# An antibody Fv against a RidA family protein

The starting design is an antibody Fv modelled against a RidA family protein from Agromyces tardus. Its heavy chain lies mainly across the target's helices, while its light chain meets the neighbouring loops. All structures and effects described here come from computation, with nothing measured in the laboratory.

Target sequence: MGGQVPSPVGFPGDATVRRIADVTITIDTASVDEGGRFVHADDAVAQLCLALVRLEAELTARGLGLSDVVRMRVLAVDPNEAAELADLALERFQPIGAAPEIRCLHVGRMTSPGMLVALSADVTDTTLDREPDESDHEPKD

Starting design: VH: EVQLQQSGAELVKPGASVKLSCTASGFPFDLTFQHWVKQRPEQGLEWIGRIFLYSGRTRYDPKFQGKATITADTSSNSAYLQVSSLTSEDTAVYYCARIGLASTQLGYWGQGTSVTVSS VL: DIQMTQTTSSLSASLGDRVTISCRASQDIYGPLNWYQQKPDGTVKLLIYYADELQSGVPSRFSGSGSGTDYSLTISNLEQEDVATYFCQQQVQSTFTFGGGTKLEIK

Structure prediction before any mutation:
Amino acid sequence: MGGQVPSPVGFPGDATVRRIADVTITIDTASVDEGGRFVHADDAVAQLCLALVRLEAELTARGLGLSDVVRMRVLAVDPNEAAELADLALERFQPIGAAPEIRCLHVGRMTSPGMLVALSADVTDTTLDREPDESDHEPKD
Amino acid sequence: EVQLQQSGAELVKPGASVKLSCTASGFPFDLTFQHWVKQRPEQGLEWIGRIFLYSGRTRYDPKFQGKATITADTSSNSAYLQVSSLTSEDTAVYYCARIGLASTQLGYWGQGTSVTVSS
Amino acid sequence: DIQMTQTTSSLSASLGDRVTISCRASQDIYGPLNWYQQKPDGTVKLLIYYADELQSGVPSRFSGSGSGTDYSLTISNLEQEDVATYFCQQQVQSTFTFGGGTKLEIK
Repeated sequence: MGGQVPSPVGFPGDATVRRIADVTITIDTASVDEGGRFVHADDAVAQLCLALVRLEAELTARGLGLSDVVRMRVLAVDPNEAAELADLALERFQPIGAAPEIRCLHVGRMTSPGMLVALSADVTDTTLDREPDESDHEPKD
Repeated sequence: EVQLQQSGAELVKPGASVKLSCTASGFPFDLTFQHWVKQRPEQGLEWIGRIFLYSGRTRYDPKFQGKATITADTSSNSAYLQVSSLTSEDTAVYYCARIGLASTQLGYWGQGTSVTVSS
Repeated sequence: DIQMTQTTSSLSASLGDRVTISCRASQDIYGPLNWYQQKPDGTVKLLIYYADELQSGVPSRFSGSGSGTDYSLTISNLEQEDVATYFCQQQVQSTFTFGGGTKLEIK
């Protein structure tokens, strides 16, 4: 409940408690419509764009933004497309001055026929860094 | 409300070029594909190509490579189709469309622009 | 490349009829198969996406079905406003491909 979050993993300079802080969460997105169905089969650019839109939506729902992404993995079926897709993904971060680490990973198969790309992003959730500000608003229970 | 408003009808001579415009309102511009579709009189719909408005990257049906050029201007929320070296086979209605990236429920179409190529 | 074939180019039916329009792909489709309506004035709108999902605002008398290579659009209670040409469409490998269209008229 309450008050005390069990913490932490040891980091350089770690002491502790952490109000840390730095809780890293992972958000995975793919080319899925509002009804949860895979769309844009065999269109890697459209799939990447939708995965990015969904990533931004998940971040926004958590009170976060693209600036909170520290690493992103572009999972691609075709290694010849992976670099172009990673470059396109990086273009989304440039206007806000963000520079997450982006890696391209080749995968042999995706979960749906025609799925060519998916994203996995590691995000620092700074909203968990706050002291239990929820003491102003109770968490439930 | 989302609307796609296209430029007015064109009467042009063979060999010339024409540039058609499509302006969107009520919709964010940057993470959207805007498409162009051709329909000759009494014929079906033919996909010409699309532009990813965020990056300016285009894709075309092979038969329109070199014939059609799609561009965009993000500051005016507009996309353009230029058709070059016009012949009578280019006489058609040209539609712009957005197909929703996050869902197909946002499939919006412009009203069409009639282009007539005559001597 | 995948071709979409609508073998019936024109169809006449009476008000109240149940009408089915067919569309065949040249090979299996893994992505969405969509249906569009083009009214006589040229207005085009999306009716069905992902083979069987009804677009918001479209009357429930429209429905879609199919998988693999064979797809159909059904109008269960034909009304005068349904006079239009109907196109199937799929998206594969960064290209869009339309069927040739089926023109629906009232007898």

Residues are numbered sequentially along each chain, rather than by an antibody scheme. At the start, heavy L31, F33, F52 and L101 cover a nonpolar patch formed by target V45, A46, C49, L50, V53 and L88. Salt bridges join heavy D30 to target R92, heavy R50 to target D43, heavy R57 to target E84 and E91, and light E53 to target R37. The third light-chain loop runs beside target D42 and D43.

## 1. Heavy F52I, S55L and A102Y with light P32Y

How does a mutant with these four replacements compare with the start?

It comes out ahead in the prediction. Heavy F52 touched target C49 and L88; the isoleucine sits against V45, A46 and C49, while heavy L55 covers target C49 and L88 in place of a serine that made little contact. Heavy Y102 lies against target D33, E34, L50 and V53, a surface the alanine only grazed. Light Y32 hydrogen-bonds to the backbone of target F38, where proline had no lasting contact.

The pose shifts, and heavy D30 loses its salt bridge. Fuller coverage of the target probably outweighs that loss, though no single replacement can take the credit. All four are carried forward.

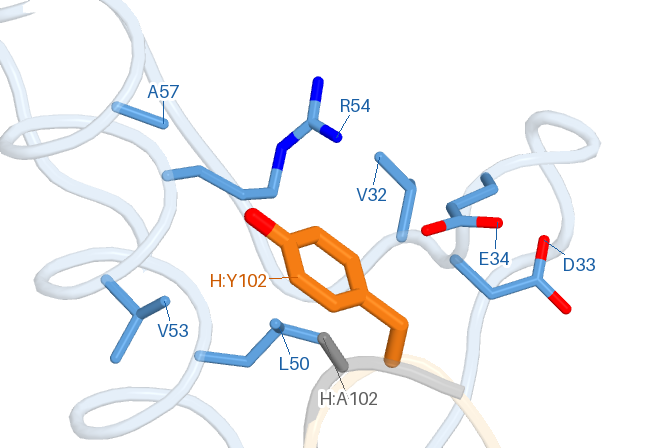
Heavy A102Y, with the old side chain in gray, the new one in orange and target residues including D33, E34, L50 and V53 in blue. Only one of the repeated predictions is pictured each time, with dashes for its possible hydrogen bonds; the discussion ignores those that don't recur across predictions.

## 2. Heavy I52M and Y102H with light Y32A

What happens when methionine, histidine and alanine take these positions?

The mutant scores far below the best design so far and is set aside. Heavy M52 keeps target C49 but loses V45 and A46, and heavy H102 keeps target E34 and V53 but loses D33 and L50. Light A32 cannot reach target F38, so that hydrogen bond disappears. Each position covers less of the target, which plausibly explains the combined result.

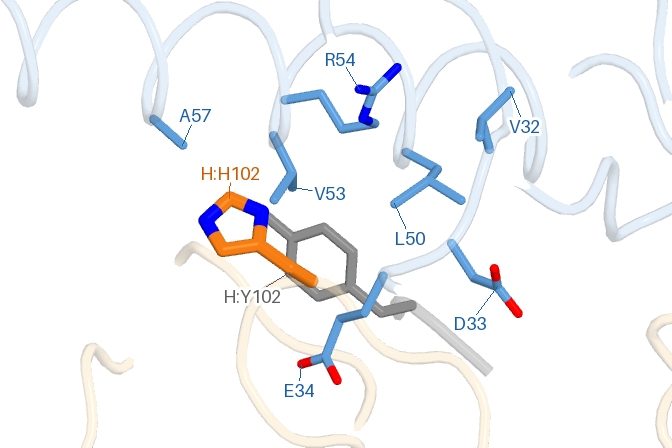
Heavy Y102H beside target D33, E34, L50 and V53.

## 3. Light E53W

How does tryptophan compare with glutamate at light position 53?

It is predicted to diminish binding sharply, so the glutamate stays. Light E53 forms a salt bridge with target R37, whereas tryptophan only brushes that arginine. An aromatic ring can stack on arginine, but this one apparently offers little in return for the lost charge pair.

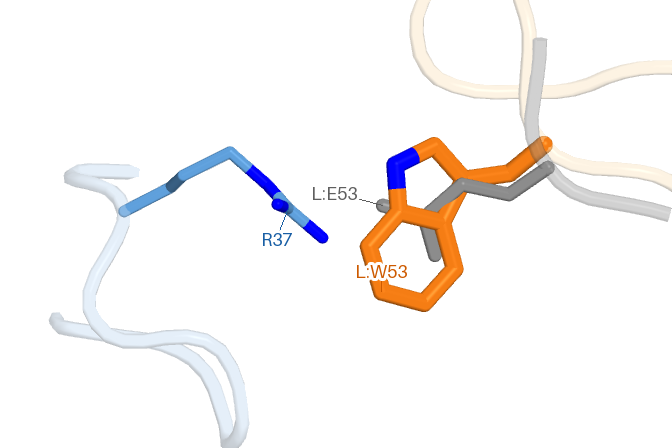
Light E53W beside target R37.

## 4. Light S94A

What follows from removing this serine's hydroxyl group?

The replacement is predicted to be advantageous and is kept. Light S94 only skimmed target A41, D42 and D43. Alanine settles against D42 and D43, and its backbone hydrogen-bonds to D42. Elsewhere, heavy R57 gains a salt bridge with target E91 and light Y30 meets target P113, while heavy T104 leaves target H40. The smaller side chain may let the loop sit closer.

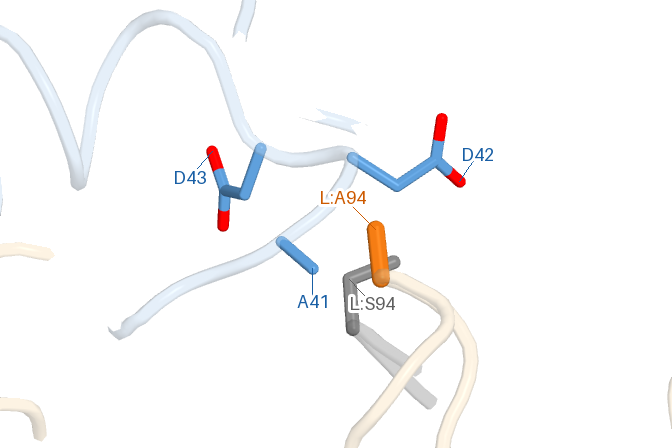
Light S94A with target A41, D42 and D43.

## 5. Heavy R57F and L101V with light Q93G

What is the effect of exchanging a charge for a ring while trimming two other side chains?

The result is a better predicted binder, and all three replacements are carried forward. Heavy F57 gives up arginine's salt bridge with target E91 but still rests on V45 and L88, nonpolar partners that suit a phenyl ring. Heavy V101 loses leucine's contact with target L50, retaining V53 and the backbone hydrogen bond to H40. Light G93 forms a backbone-to-backbone hydrogen bond with target A41, which glutamine hardly touched, perhaps because glycine bends more freely.

Light V92 now meets target D42 as light A94 lets go of it. The replacements' individual contributions cannot be separated.

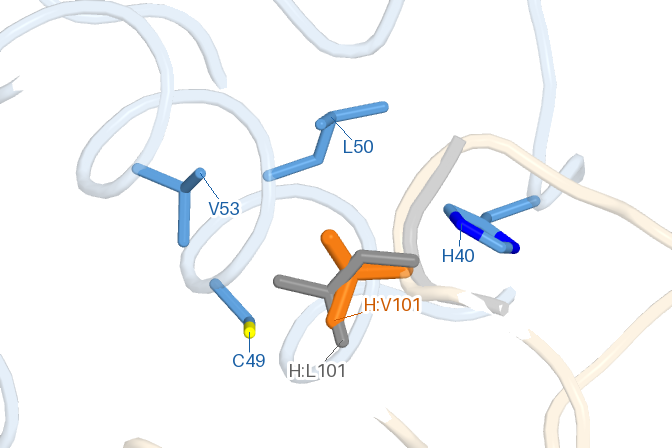
Heavy L101V near target H40, C49, L50 and V53.

## 6. Heavy F33I with light Y30D, G31K and E53D

How does the design fare with these replacements across both chains?

It comes out far behind in the prediction, and none is kept. Heavy F33 lay against target H40, A46 and C49, while isoleucine merely grazes H40. Light D30 loses tyrosine's contact with target P113, and light K31, like the glycine, finds no stable partner. Light D53 preserves the salt bridge with target R37, so the lost aromatic contacts seem the likelier cause.

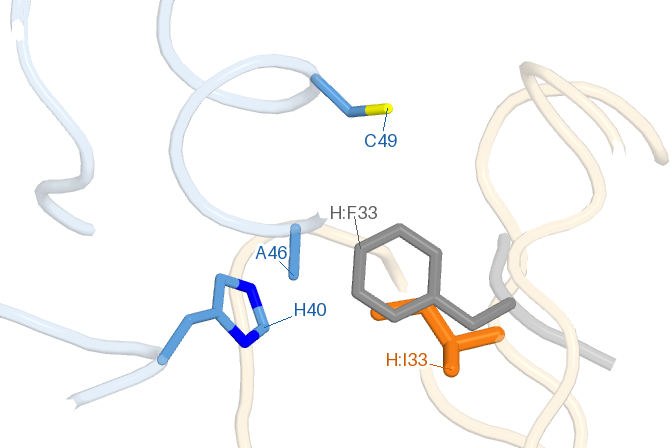
Heavy F33I with target H40, A46 and C49.

## 7. Light V92Y

Does tyrosine help or hurt in place of this valine?

The mutant scores below the best design so far, and valine stays. Light V92 touched target D42; tyrosine instead reaches A41, P113 and G114 and hydrogen-bonds to the G114 backbone. However, light G93 loses its backbone hydrogen bond with target A41. The ring may displace its own loop, at a cost that the added contacts do not repay.

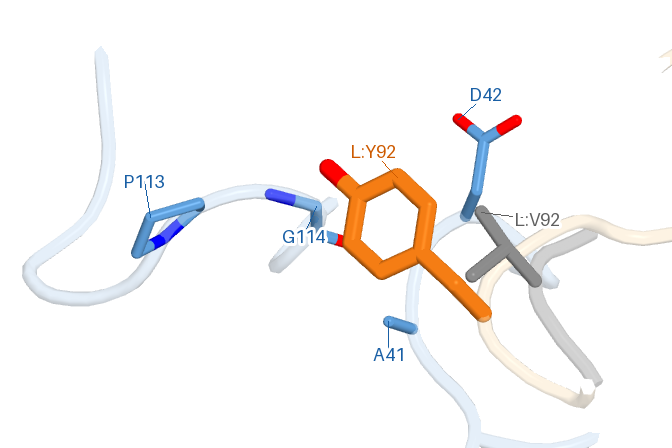
Light V92Y among target A41, D42, P113 and G114.

## 8. Heavy I52G and Y102W with light G93H

What comes of removing one side chain and adding bulk at two other positions?

The combination is predicted to be severely damaging and is dropped. The mutant cannot be placed reliably on the target, so its contacts are unknown. Glycine removes the heavy I52 side chain that met target V45, A46 and C49. Tryptophan may fit poorly where heavy Y102 lay, and histidine may disturb the bond between light G93 and target A41.

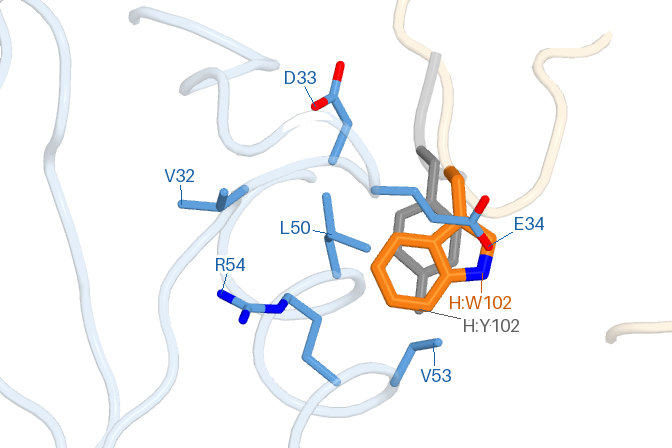
Heavy Y102W with target D33, E34, L50, V53 and R54.

## 9. Heavy L55R and F57L with light V92T

Where do these three replacements leave the design?

They make it a much poorer predicted binder and are discarded. Heavy R55 trades leucine's contacts with target C49 and L88 for a salt bridge with E91. Heavy L57 still touches target V45 and L88, while light T92 loses D42 on the target and only brushes A41. Heavy Y54 also comes away from target C49, L52 and V53. The new charge pair seems poor compensation for uncovering the nonpolar patch.

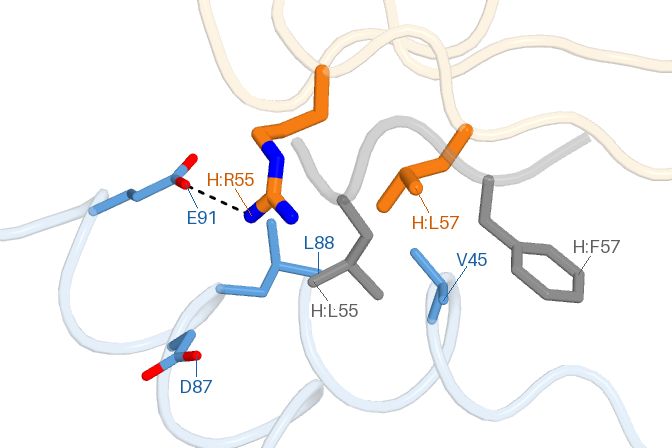
Heavy L55R and F57L near target V45, L88 and E91, with the old binder laid onto the new pose.

## 10. Heavy L55V and F57W with light G93S

How do these chemically modest replacements play out?

Together they are predicted to diminish binding greatly, so none is adopted. Heavy V55 holds target L88 but loses C49, and heavy W57 keeps target V45 but exchanges L88 for E84. Light S93 lacks glycine's backbone bond to target A41. Heavy F33 and Y54 also lose target C49, although heavy V101 gains it. Shape appears to matter here as well as chemical class.

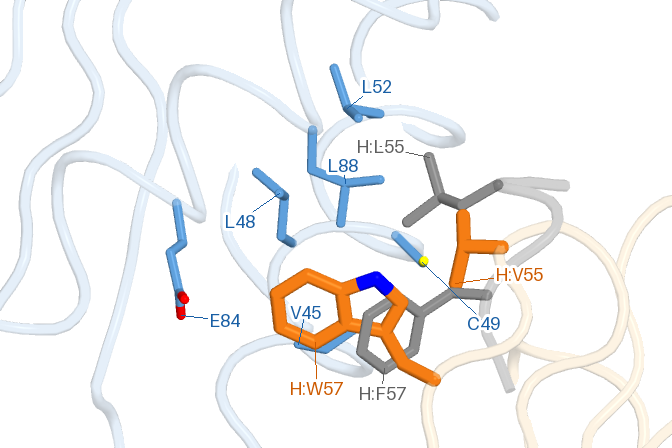
Heavy L55V and F57W near target V45, C49, E84 and L88.

## 11. Heavy Y54I, V101N and T104L

What does this trio of heavy-chain replacements do?

The mutant falls far behind in the prediction and is not retained. No dependable pose emerges, so new contacts cannot explain the result. Heavy Y54 had touched target C49, L52, V53 and R92 and hydrogen-bonded to E56 and R92; isoleucine has neither its ring nor its hydroxyl. Heavy V101 had met target V53, and heavy T104 target V39. Any of the replacements could contribute.

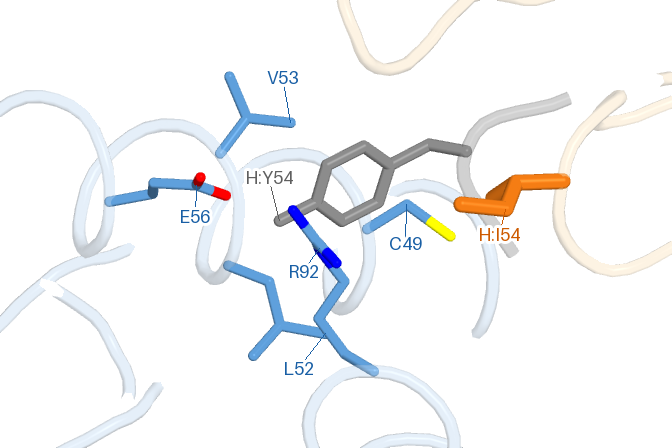
Heavy Y54I with target C49, L52, V53, E56 and R92.

## 12. Heavy F57M with light Q91G and G93R

How does this combination compare with the best design so far?

It scores far below and is left out. Its position on the target is too uncertain to assign contacts. Beforehand, heavy F57 rested on target V45 and L88, light Q91 grazed target A41, and light G93 bonded to that alanine's backbone. Moving the glycine within the light-chain loop could change its shape, but that is conjecture.

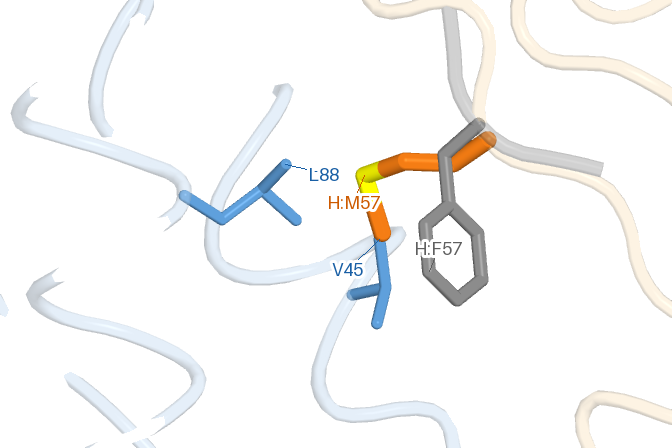
Heavy F57M beside target V45 and L88, with the mutant laid onto the earlier design's pose.

## 13. Heavy V101Y

What happens when tyrosine alone replaces this valine?

It is predicted to be highly damaging, and valine remains. Heavy Y101 keeps both the backbone hydrogen bond to target H40 and the contact with V53. The losses appear elsewhere: light Y32 leaves target A41, and light V92 leaves target D42. The ring may crowd a site that accommodates valine or leucine, though the contacts only partly explain so large a drop.

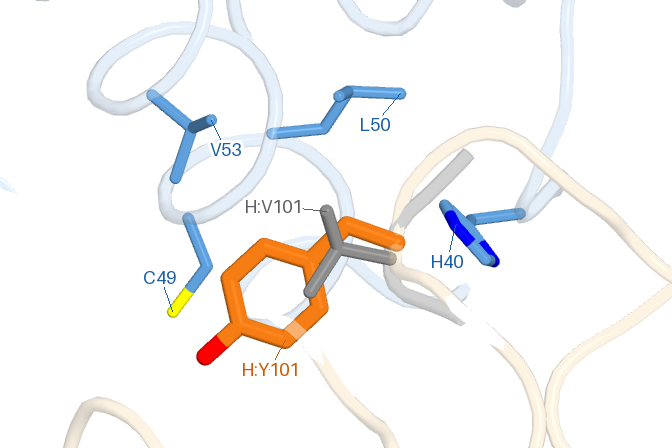
Heavy V101Y near target H40, C49, L50 and V53.

## 14. Heavy Y54R

How does arginine fare in place of this tyrosine?

It gives a far poorer predicted binder and is not kept. Tyrosine's contacts with target C49, L52 and V53 vanish, along with its hydrogen bonds to E56 and R92. The arginine brings a positive charge close to target R92, probably adding repulsion. Heavy F33 and L55 also lose target C49, and a restored salt bridge between heavy D30 and target R92 does not rescue the mutant.

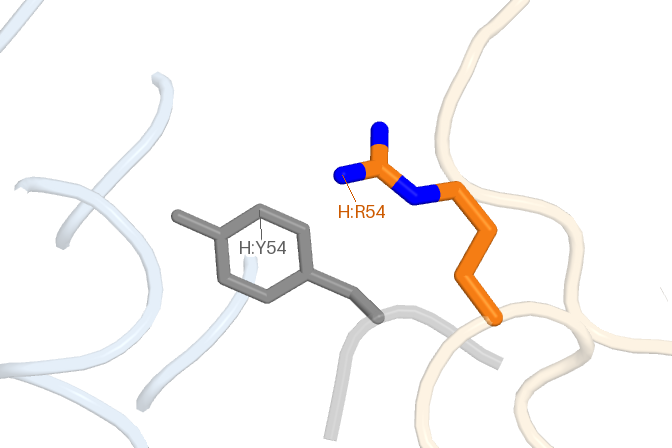
Heavy Y54R, with the old binder laid onto the new pose and no target residue close enough to be drawn.

## The final design and what the target favors

The best design overall is mutant 5, which scores far above the start. It carries heavy F52I, S55L, R57F, L101V and A102Y with light P32Y, Q93G and S94A.

Final design: VH: EVQLQQSGAELVKPGASVKLSCTASGFPFDLTFQHWVKQRPEQGLEWIGRIILYLGFTRYDPKFQGKATITADTSSNSAYLQVSSLTSEDTAVYYCARIGVYSTQLGYWGQGTSVTVSS VL: DIQMTQTTSSLSASLGDRVTISCRASQDIYGYLNWYQQKPDGTVKLLIYYADELQSGVPSRFSGSGSGTDYSLTISNLEQEDVATYFCQQQVGATFTFGGGTKLEIK

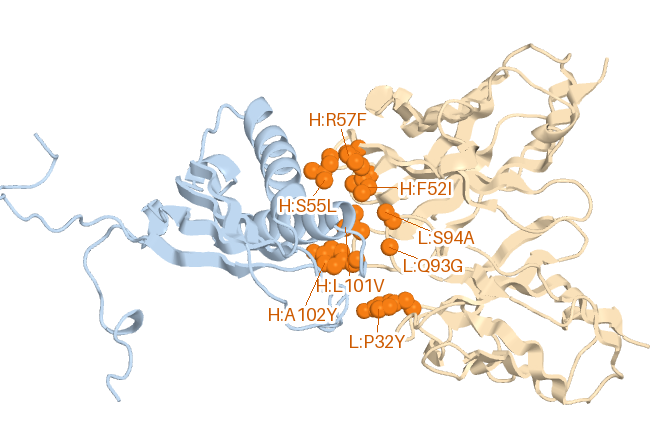
The final complex, with the target in pale blue, the binder in pale orange and side chains that differ from the start as orange spheres.

The predictions favor close nonpolar coverage of target V45, A46, C49 and L88, supplied by heavy F33, I52, L55 and F57. They favor tyrosine where nonpolar and polar groups meet: heavy Y54 by target V53, E56 and R92, heavy Y102 by target D33, E34 and L50, and light Y32 at the backbone of target F38. Along the target's loops, they prefer an acidic light residue 53 facing target R37, and small residues at light 93 and 94 near target A41 to D43.

Single replacements give the clearest support to heavy Y54 and V101 and light E53, V92 and A94; the other preferences rest on combined changes. The predictions argue against bulky rings at heavy 101 or light 92, a positive charge beside target R92, and giving up nonpolar coverage or backbone hydrogen bonds for extra contacts elsewhere.